Mutating a nanobody against acylphosphatase

The target is acylphosphatase from Drosophilinae: MGIPDIRQLVTLDFEVYGHVQGLNLTKDTRDRCTKAGITGWVKNSKAGTIVGKMQGPKEEVEKMVTWLSSEGSPGCQIDRCELRNQGNLSRLDYKDFAIRF

The starting nanobody, numbered sequentially like the target and not by an antibody scheme: QWQLVESGGGLVQAGGSLRLSCTASGRDFSNYPMGWYRQTAGNEREWVAFILPSGLANYADSVKGRFTISRDNAKNTVYLQMNSLKPEDTAVYYCARIYGVSRRGPLADYWGQGTPVTVSS

Predicted starting complex, target first:
Amino acid sequence: MGIPDIRQLVTLDFEVYGHVQGLNLTKDTRDRCTKAGITGWVKNSKAGTIVGKMQGPKEEVEKMVTWLSSEGSPGCQIDRCELRNQGNLSRLDYKDFAIRF
Amino acid sequence: QWQLVESGGGLVQAGGSLRLSCTASGRDFSNYPMGWYRQTAGNEREWVAFILPSGLANYADSVKGRFTISRDNAKNTVYLQMNSLKPEDTAVYYCARIYGVSRRGPLADYWGQGTPVTVSS
């Protein structure tokens, strides 16, 4: 029997710049987000970046931002992760975390 | 539009303490990471500390264990408690809103005018 999860839910959009496509970053992002209870989506952009939306517990979303800003998948050369449309949520808008095409 | 106003700088002896404050006049303060940077004459601004919306803090190695960043979202204010100050901490300190993160540290898009801190030996 555990304490109910009352963590604050947040939403943000992200864009990862660098040499970031073709290196499993979208797959690794989906897998990490799924494990962390983060919903949303990620895709390769026409501009050569990785873009997406994350919704979930504040602390878990912030851990993902750290990873996307510095490490990413093996072989990625990440310049930066820009954050947009940040906000608080009372409920998640997505059922899972999906790769979009 | 955001404006940031720092206060609390001044002259202090080595080993002393100061508390800097920064009040933001932008929307949705609680959703943005905030940071403190410092600059000495002839050098680039360097990040000192930043704090995520959750309250999770990160520090430059030169200040770990001596400085503490905190925020009060109800007052749109971020603080830097500076303890065990050294002459090397002498700088103009700037509050900043963070819009992204890179391997070299946080990236800022709005800045205050700065508050000078002088640590005498």
């Amino acid at each position: 029997m555990g304490i109910p999860d009352i963590r604050q839910l947040v939403t943000l959009d992200f864009e990862v710049y660098g040499h970031v496509q073709g290196l499993n970053l979208t797959k690794d992002t989906r897998d990490r987000c799924t494990k962390a209870g983060i919903t949303g989506w990620v895709k390769n952009s026409k501009a050569g970046t990785i873009v997406g939306k994350m919704q979930g517990p504040k602390e878990e979303v912030e851990k993902m931002v750290t990873w996307l800003s510095s490490e990413g998948s093996p072989g990625c050369q990440i310049d930066r992760c820009e954050l947009r449309n940040q906000g608080n949520l009372s409920r998640l808008d997505y059922k899972d975390f999906a790769i979009r095409f | 539009q955001w404006q940031l106003v720092e206060s609390g700088g001044g002259l202090v002896q080595a080993g002393g303490s100061l508390r800097l404050s920064c009040t933001a006049s932008g929307r949705d303060f609680s959703n943005y990471p905030m940071g403190w940077y410092r600059q000495t004459a002839g050098n680039e601004r360097e990040w000192v500390a930043f704090i995520l919306p959750s309250g999770l803090a990160n520090y430059a190695d030169s200040v770990k264990g001596r400085f503490t960043i905190s925020r009060d979202n109800a007052k749109n204010t971020v603080y830097l408690q500076m303890n065990s100050l050294k002459p090397e901490d002498t700088a103009v300190y700037y509050c900043a809103r963070i819009y992204g993160v890179s391997r070299r540290g946080p990236l800022a898009d709005y800045w205050g005018q700065g508050t000078p801190v002088t640590v005498s030996s």

Every structure and binding effect described here is a computer prediction, not a measurement.

Q: The starting nanobody is our first reference, the design to beat. Its Ser102, in CDR3, rests against the target's Arg80. What does the mutation S102N do?

A: Predicted binding is weaker, so the reference stays. The variant cannot be placed on the target with confidence, and we can only guess that the larger amide fits less comfortably.

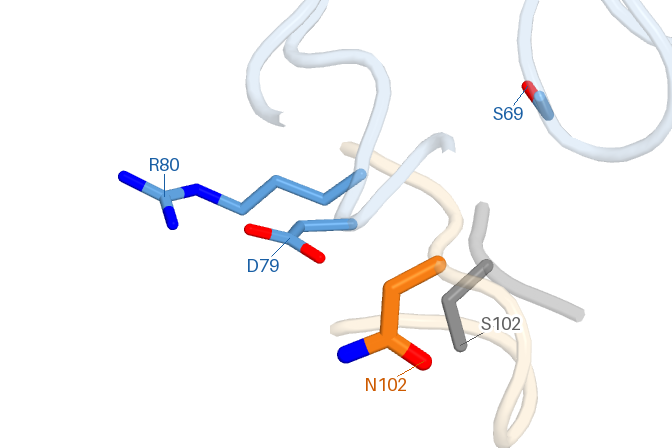
S102N beside the target's Ser69, Asp79 and Arg80, with the old side chain in gray, the new in orange and target residues in blue. Dashes in these pictures mark polar contacts in a single prediction; some don't hold up in repeat predictions, and the text doesn't count them.

Q: Next door, the binder's Val101 lies against the target's Ser69, and its backbone hydrogen-bonds to Ser69 and to the backbone of Cys81. How does V101S fare?

A: It ranks far worse, with no reliable binding position. Serine has the same backbone groups to offer, so the likely cost is the loss of valine's nonpolar bulk.

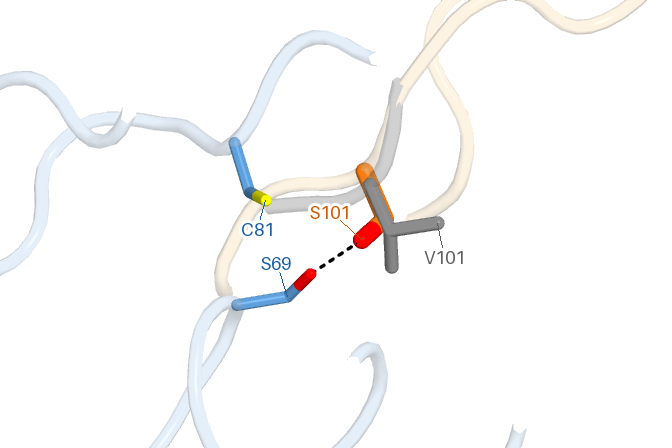
V101S with the target's Ser69 and Cys81.

Q: Suppose the binder's Ser102, against the target's Arg80, becomes aromatic. What follows from S102F?

A: Predicted binding is far weaker, and the arrangement of the complex is uncertain. Rings can stack on arginine, but this spot may lack room for one.

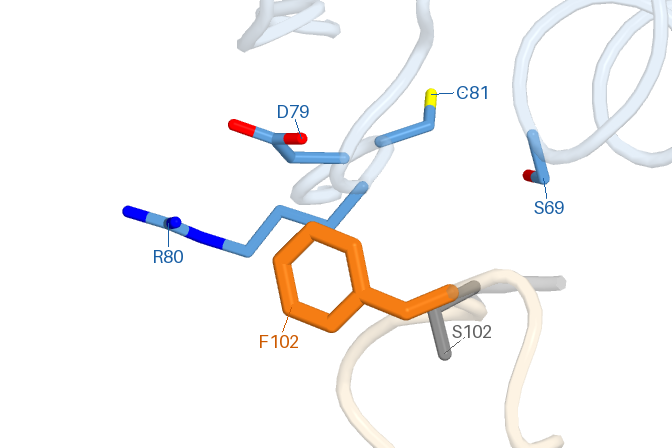
S102F laid onto the reference's pose, with the target's Ser69, Asp79, Arg80 and Cys81.

Q: Tyr99 in CDR3 leans on the target's Glu82 and pairs backbone to backbone with its Leu83. What about Y99W?

A: The variant ranks worse. Its placement is too doubtful to read contacts from, though the wider ring system or the missing hydroxyl could be responsible.

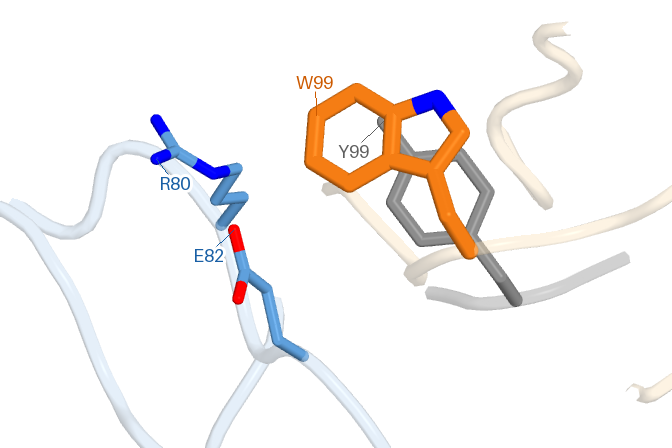
Y99W near the target's Arg80 and Glu82.

Q: The binder's Val101 touches the target's Ser69 and hydrogen-bonds through its backbone to Ser69 and Cys81. What happens when V101I adds a carbon?

A: The design ranks far better and becomes the reference. Ile101 keeps the Ser69 packing and the Cys81 bond, though not the hydrogen bond to Ser69. Elsewhere, the binder's Asn31 gains a hydrogen bond to the target's Asn88, and the binder's Arg103 a salt bridge to the target's Asp79. Isoleucine probably fills the space beside the target's helix more fully, which may settle the surrounding loops.

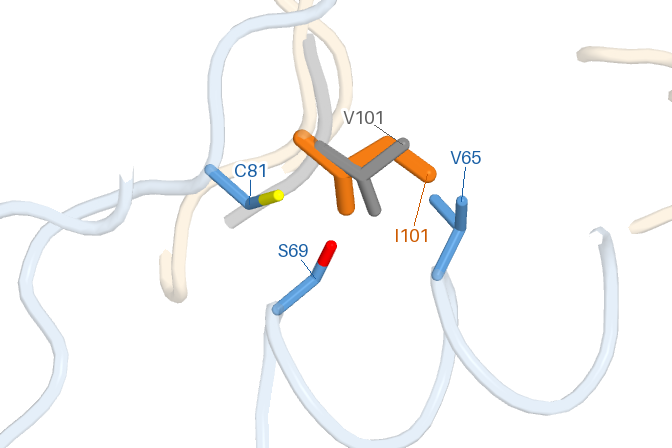
V101I among the target's Val65, Ser69 and Cys81.

Q: Leu56 in CDR2 makes no lasting contact with the target. Does a positive charge there, L56K, matter?

A: Predicted binding weakens, and leucine stays. The lysine finds no regular partner either, so the contacts do not explain this result.

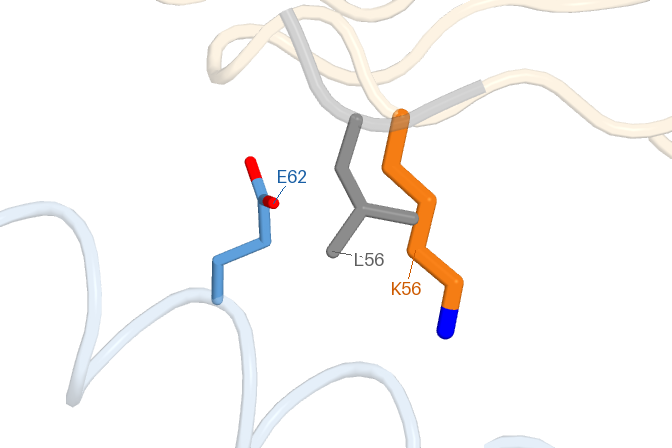
L56K and the target's Glu62.

Q: Pro33 in CDR1 also has no consistent contact with the target. What do you expect of P33I?

A: Predicted binding is stronger, and Ile33 joins Ile101 in the reference. The new side chain only grazes the target's Leu83. That small nonpolar contact may help, or replacing proline may let the backbone relax; this trial cannot separate the two.

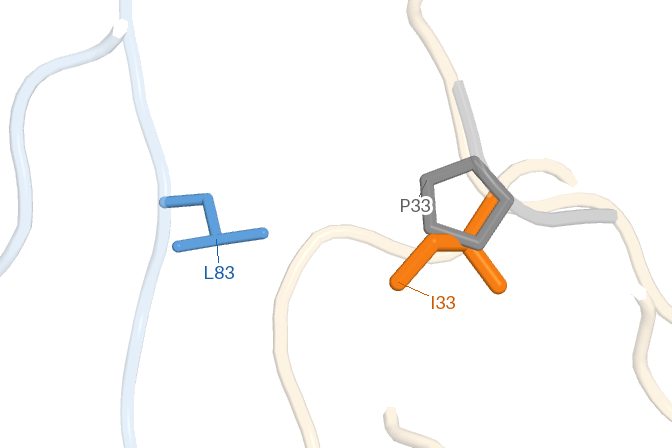
P33I and the target's Leu83.

Q: Leu52 in CDR2 sits against Glu62 on the target's helix. How does its isomer do in L52I?

A: It ranks far worse. Ile52 still meets Glu62, but the binder's Pro53 leaves the target's Lys58, and the binder's Arg103 loses a backbone hydrogen bond with the target's Asp79. Isoleucine branches closer to the backbone than leucine does, which may shift how the whole nanobody sits.

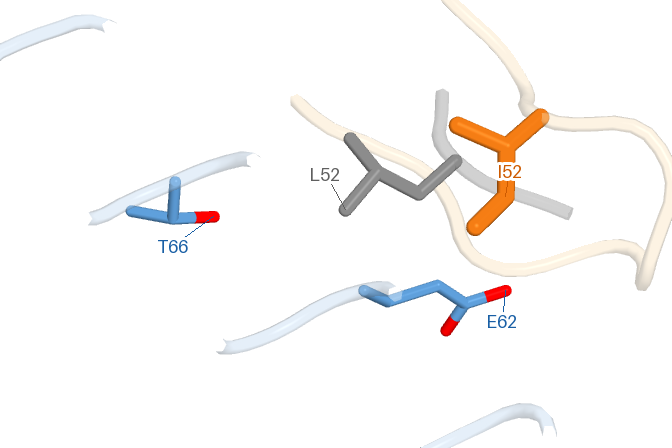
L52I with the target's Glu62 and Thr66.

Q: The binder's Ile101 contacts the target's Ser69 and bonds to the backbone of its Cys81. With Ile33 now present, what does going back through I101V do?

A: Predicted binding becomes far weaker, so isoleucine remains. Valine keeps the same partners, which suggests that the difference lies in how completely the side chain fills its space.

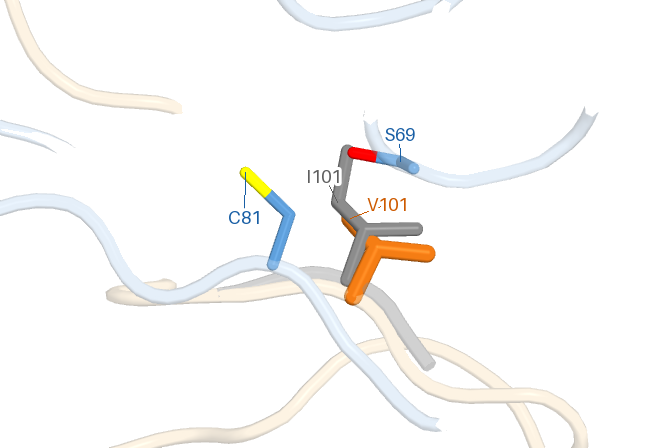
I101V with the target's Ser69 and Cys81.

Q: The binder's Ser102 lies against the target's positively charged Arg80. What comes of introducing an acid with S102D?

A: This ranks far worse, and no trustworthy model of the complex emerges. Aspartate is larger than serine, and the target's Asp79 is also nearby, so crowding or repulsion may outweigh any attraction to Arg80.

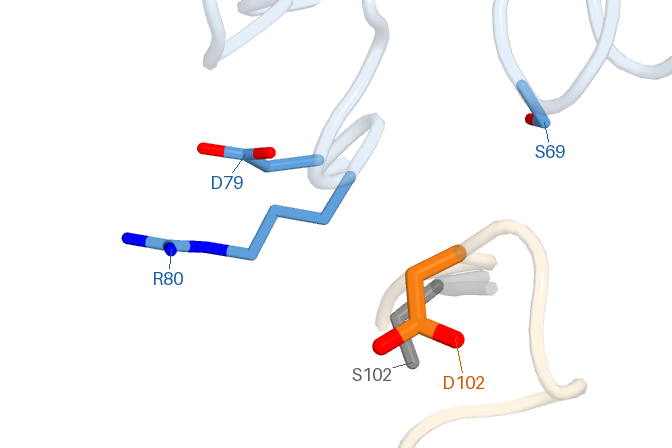
S102D beside the target's Ser69, Asp79 and Arg80.

Q: Ser30 in CDR1 just brushes the target's Lys58 and Asn88. What is the effect of the longer, acidic S30E?

A: Predicted binding is about the same, and the reference keeps serine. Glu30 does form a hydrogen bond to Asn88, but that bond may only repay the cost of taking a flexible, charged group away from water.

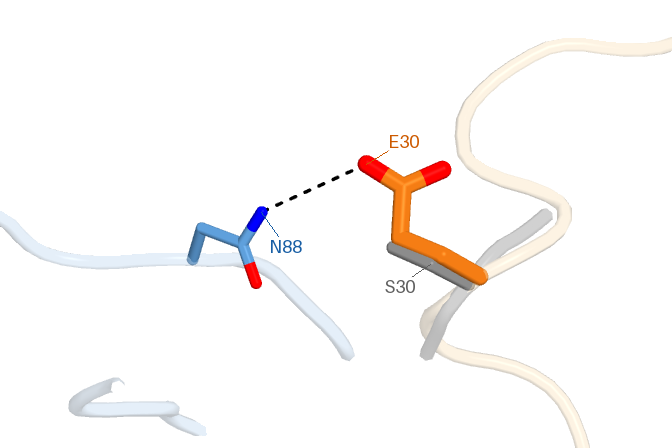
S30E and the target's Asn88.

Q: Return to the binder's Ile101, set against the target's Ser69 and backbone-bonded to its Cys81. Where does the bulkier I101Y rank?

A: Far worse than the reference. Tyr101 keeps the Cys81 bond but rests on the target's Val65 instead of Ser69. The binder also loses the hydrogen bond from its Asn31 to Asn88 and the contact of its Ser102 with Arg80. The ring seems too large, displacing other parts of the interface.

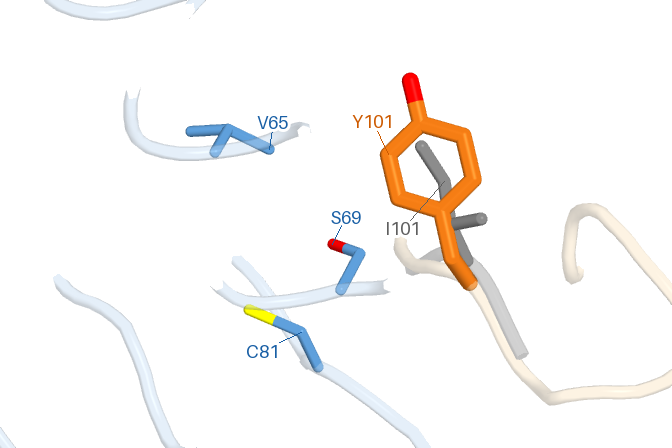
I101Y among the target's Val65, Ser69 and Cys81.

Q: What if the binder's Leu52, which presses on the target's Glu62, loses its side chain altogether in L52G?

A: The ranking hardly moves, and leucine is retained. Gly52 scarcely reaches Glu62, but the binder's Ser30 gains a backbone hydrogen bond to the target's Lys58, and the binder's Ser54 settles against Lys58 and Glu59. These gains may offset the lost packing.

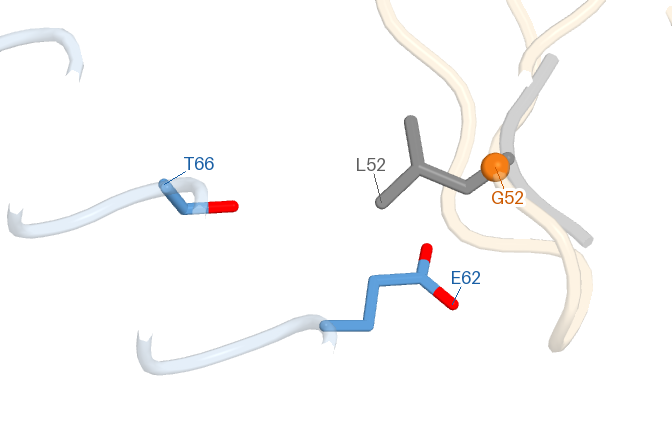
L52G with the target's Glu62 and Thr66.

Q: And if that same Leu52, against the target's Glu62, takes on a ring in L52F?

A: It ranks better, and the reference now carries Phe52 as well. The ring covers both Glu62 and the target's Val65, while the binder's Ser54 gains contact with the target's Lys58. A flat side chain probably reaches more nonpolar surface on the helix, without the early branch that may have hampered isoleucine.

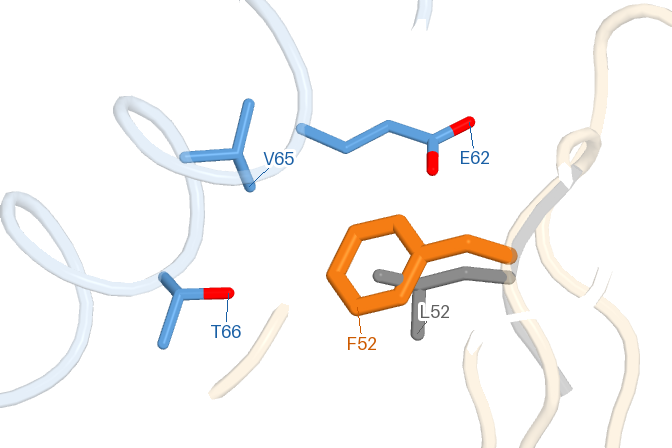
L52F with the target's Glu62, Val65 and Thr66.

Q: The binder's Ser102 still adjoins the target's Arg80. What happens when S102A removes its hydroxyl?

A: Predicted binding is essentially unchanged, and serine stays. Ala102 maintains the Arg80 contact, although the binder's Arg103 loses its salt bridge to the target's Asp79. Small size appears to count for more here than the hydroxyl does.

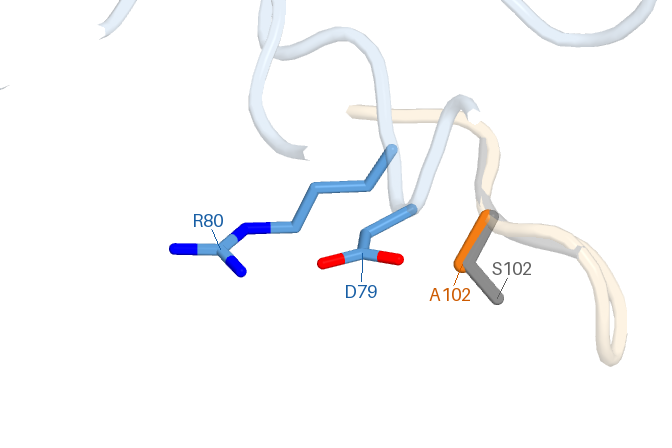
S102A beside the target's Asp79 and Arg80.

Q: Arg103 in CDR3 holds the target's Asp79 through both a salt bridge and a hydrogen bond between backbones. How does R103K compare?

A: The two rank about level, so arginine is kept. Lys103 preserves the backbone bond without the salt bridge. As in the previous trial, losing that bridge has no clear cost, which suggests it contributes little.

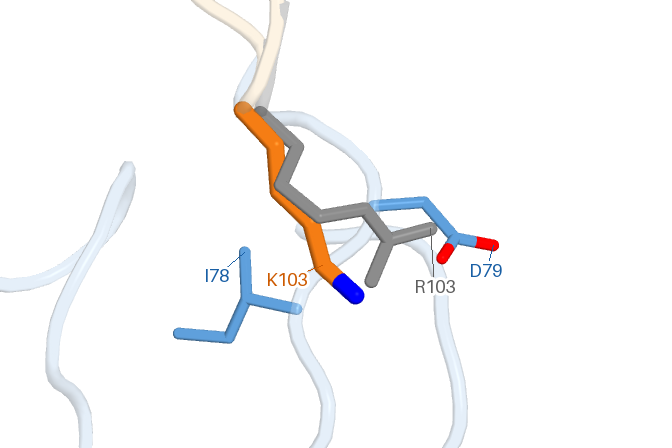
R103K with the target's Ile78 and Asp79.

Q: S102Y gives the binder a hydroxyl on a ring where Ser102 meets the target's Arg80. What is your guess?

A: Predicted binding is far weaker. Tyr102 touches both Arg80 and the target's Asp79, and the salt bridge from the binder's Arg103 disappears. Since alanine loses that bridge with little effect, bulk is the likelier cause.

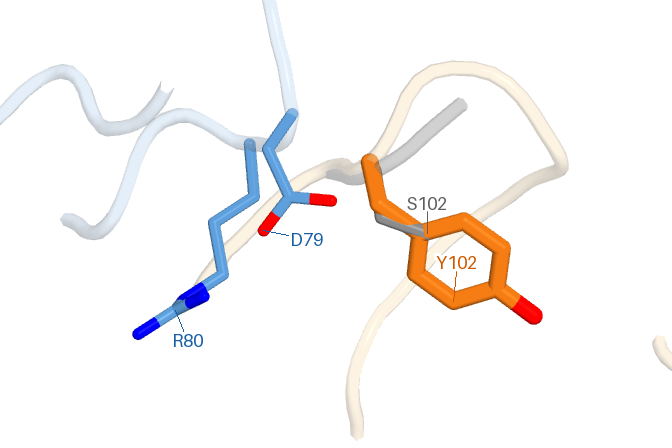
S102Y beside the target's Asp79 and Arg80.

Q: In the current reference, the binder's Leu56 makes glancing contact with the target's Glu62. What does L56K do in this setting?

A: It ranks about the same and is not adopted. Lys56 likewise only skims Glu62, forming no salt bridge despite the opposite charges. The same mutation ranks worse in the earlier trial, so its effect seems to depend on the rest of the design.

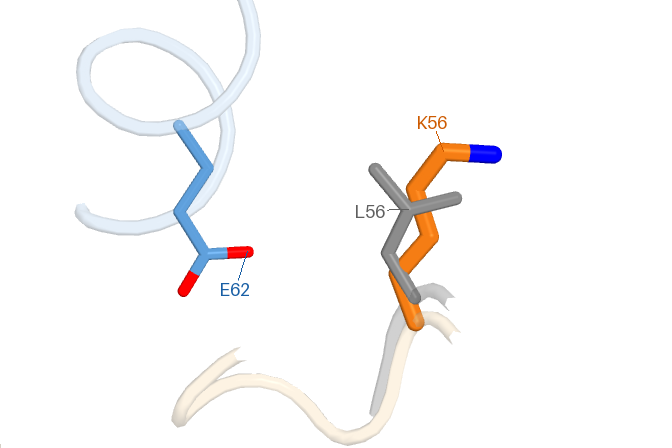
L56K and the target's Glu62.

The best design overall combines P33I, L52F and V101I. It ranks far better than the start, and its interface is predicted with confidence.

Its sequence is: QWQLVESGGGLVQAGGSLRLSCTASGRDFSNYIMGWYRQTAGNEREWVAFIFPSGLANYADSVKGRFTISRDNAKNTVYLQMNSLKPEDTAVYYCARIYGISRRGPLADYWGQGTPVTVSS

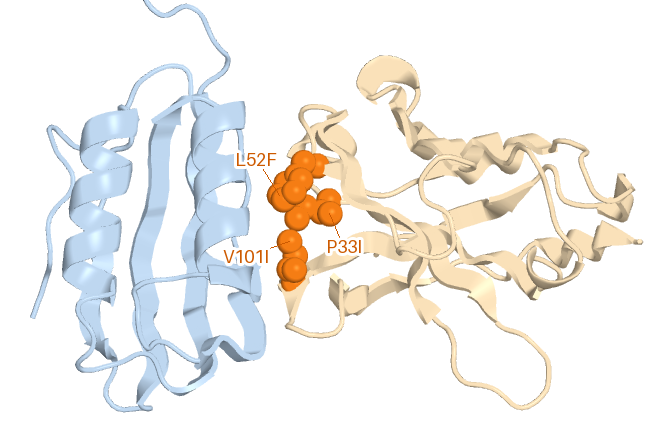
The whole final complex, with the target in pale blue, the binder in pale orange and the side chains changed by P33I, L52F and V101I as orange spheres.

What, then, does this target want from a binder? The predictions favor a CDR3 that runs along the target's strand, with the binder's Tyr99, Ile101 and Arg103 bonding backbone to backbone with Leu83, Cys81 and Asp79 respectively, and the binder's Ser102 and Leu107 resting on Arg80. Position 101 does best with isoleucine, a medium-sized nonpolar side chain, while valine, serine and tyrosine all rank far worse. Position 102 favors something as small as serine or alanine. Tyrosine is preferred to tryptophan at 99, and either arginine or lysine serves at 103.

Against the target's helix, the predictions favor phenylalanine at binder position 52, spanning Glu62 and Val65, supported by the binder's Pro53 and Ser54 on Lys58 and by hydrogen bonds from Ser54 to Glu62. In CDR1, Asn31 and Tyr32 meet the target's loop from Gln86 to Asn88, and isoleucine is preferred to proline at 33.

The changes to avoid in the binder, on these predictions, are larger or acidic residues at 102, shrinking 101 or giving it a tyrosine ring, and isoleucine at 52. Adding glutamate at 30 or lysine at 56 brings no predicted gain. Every improvement in this series comes from a nonpolar side chain that appears to fit its position better.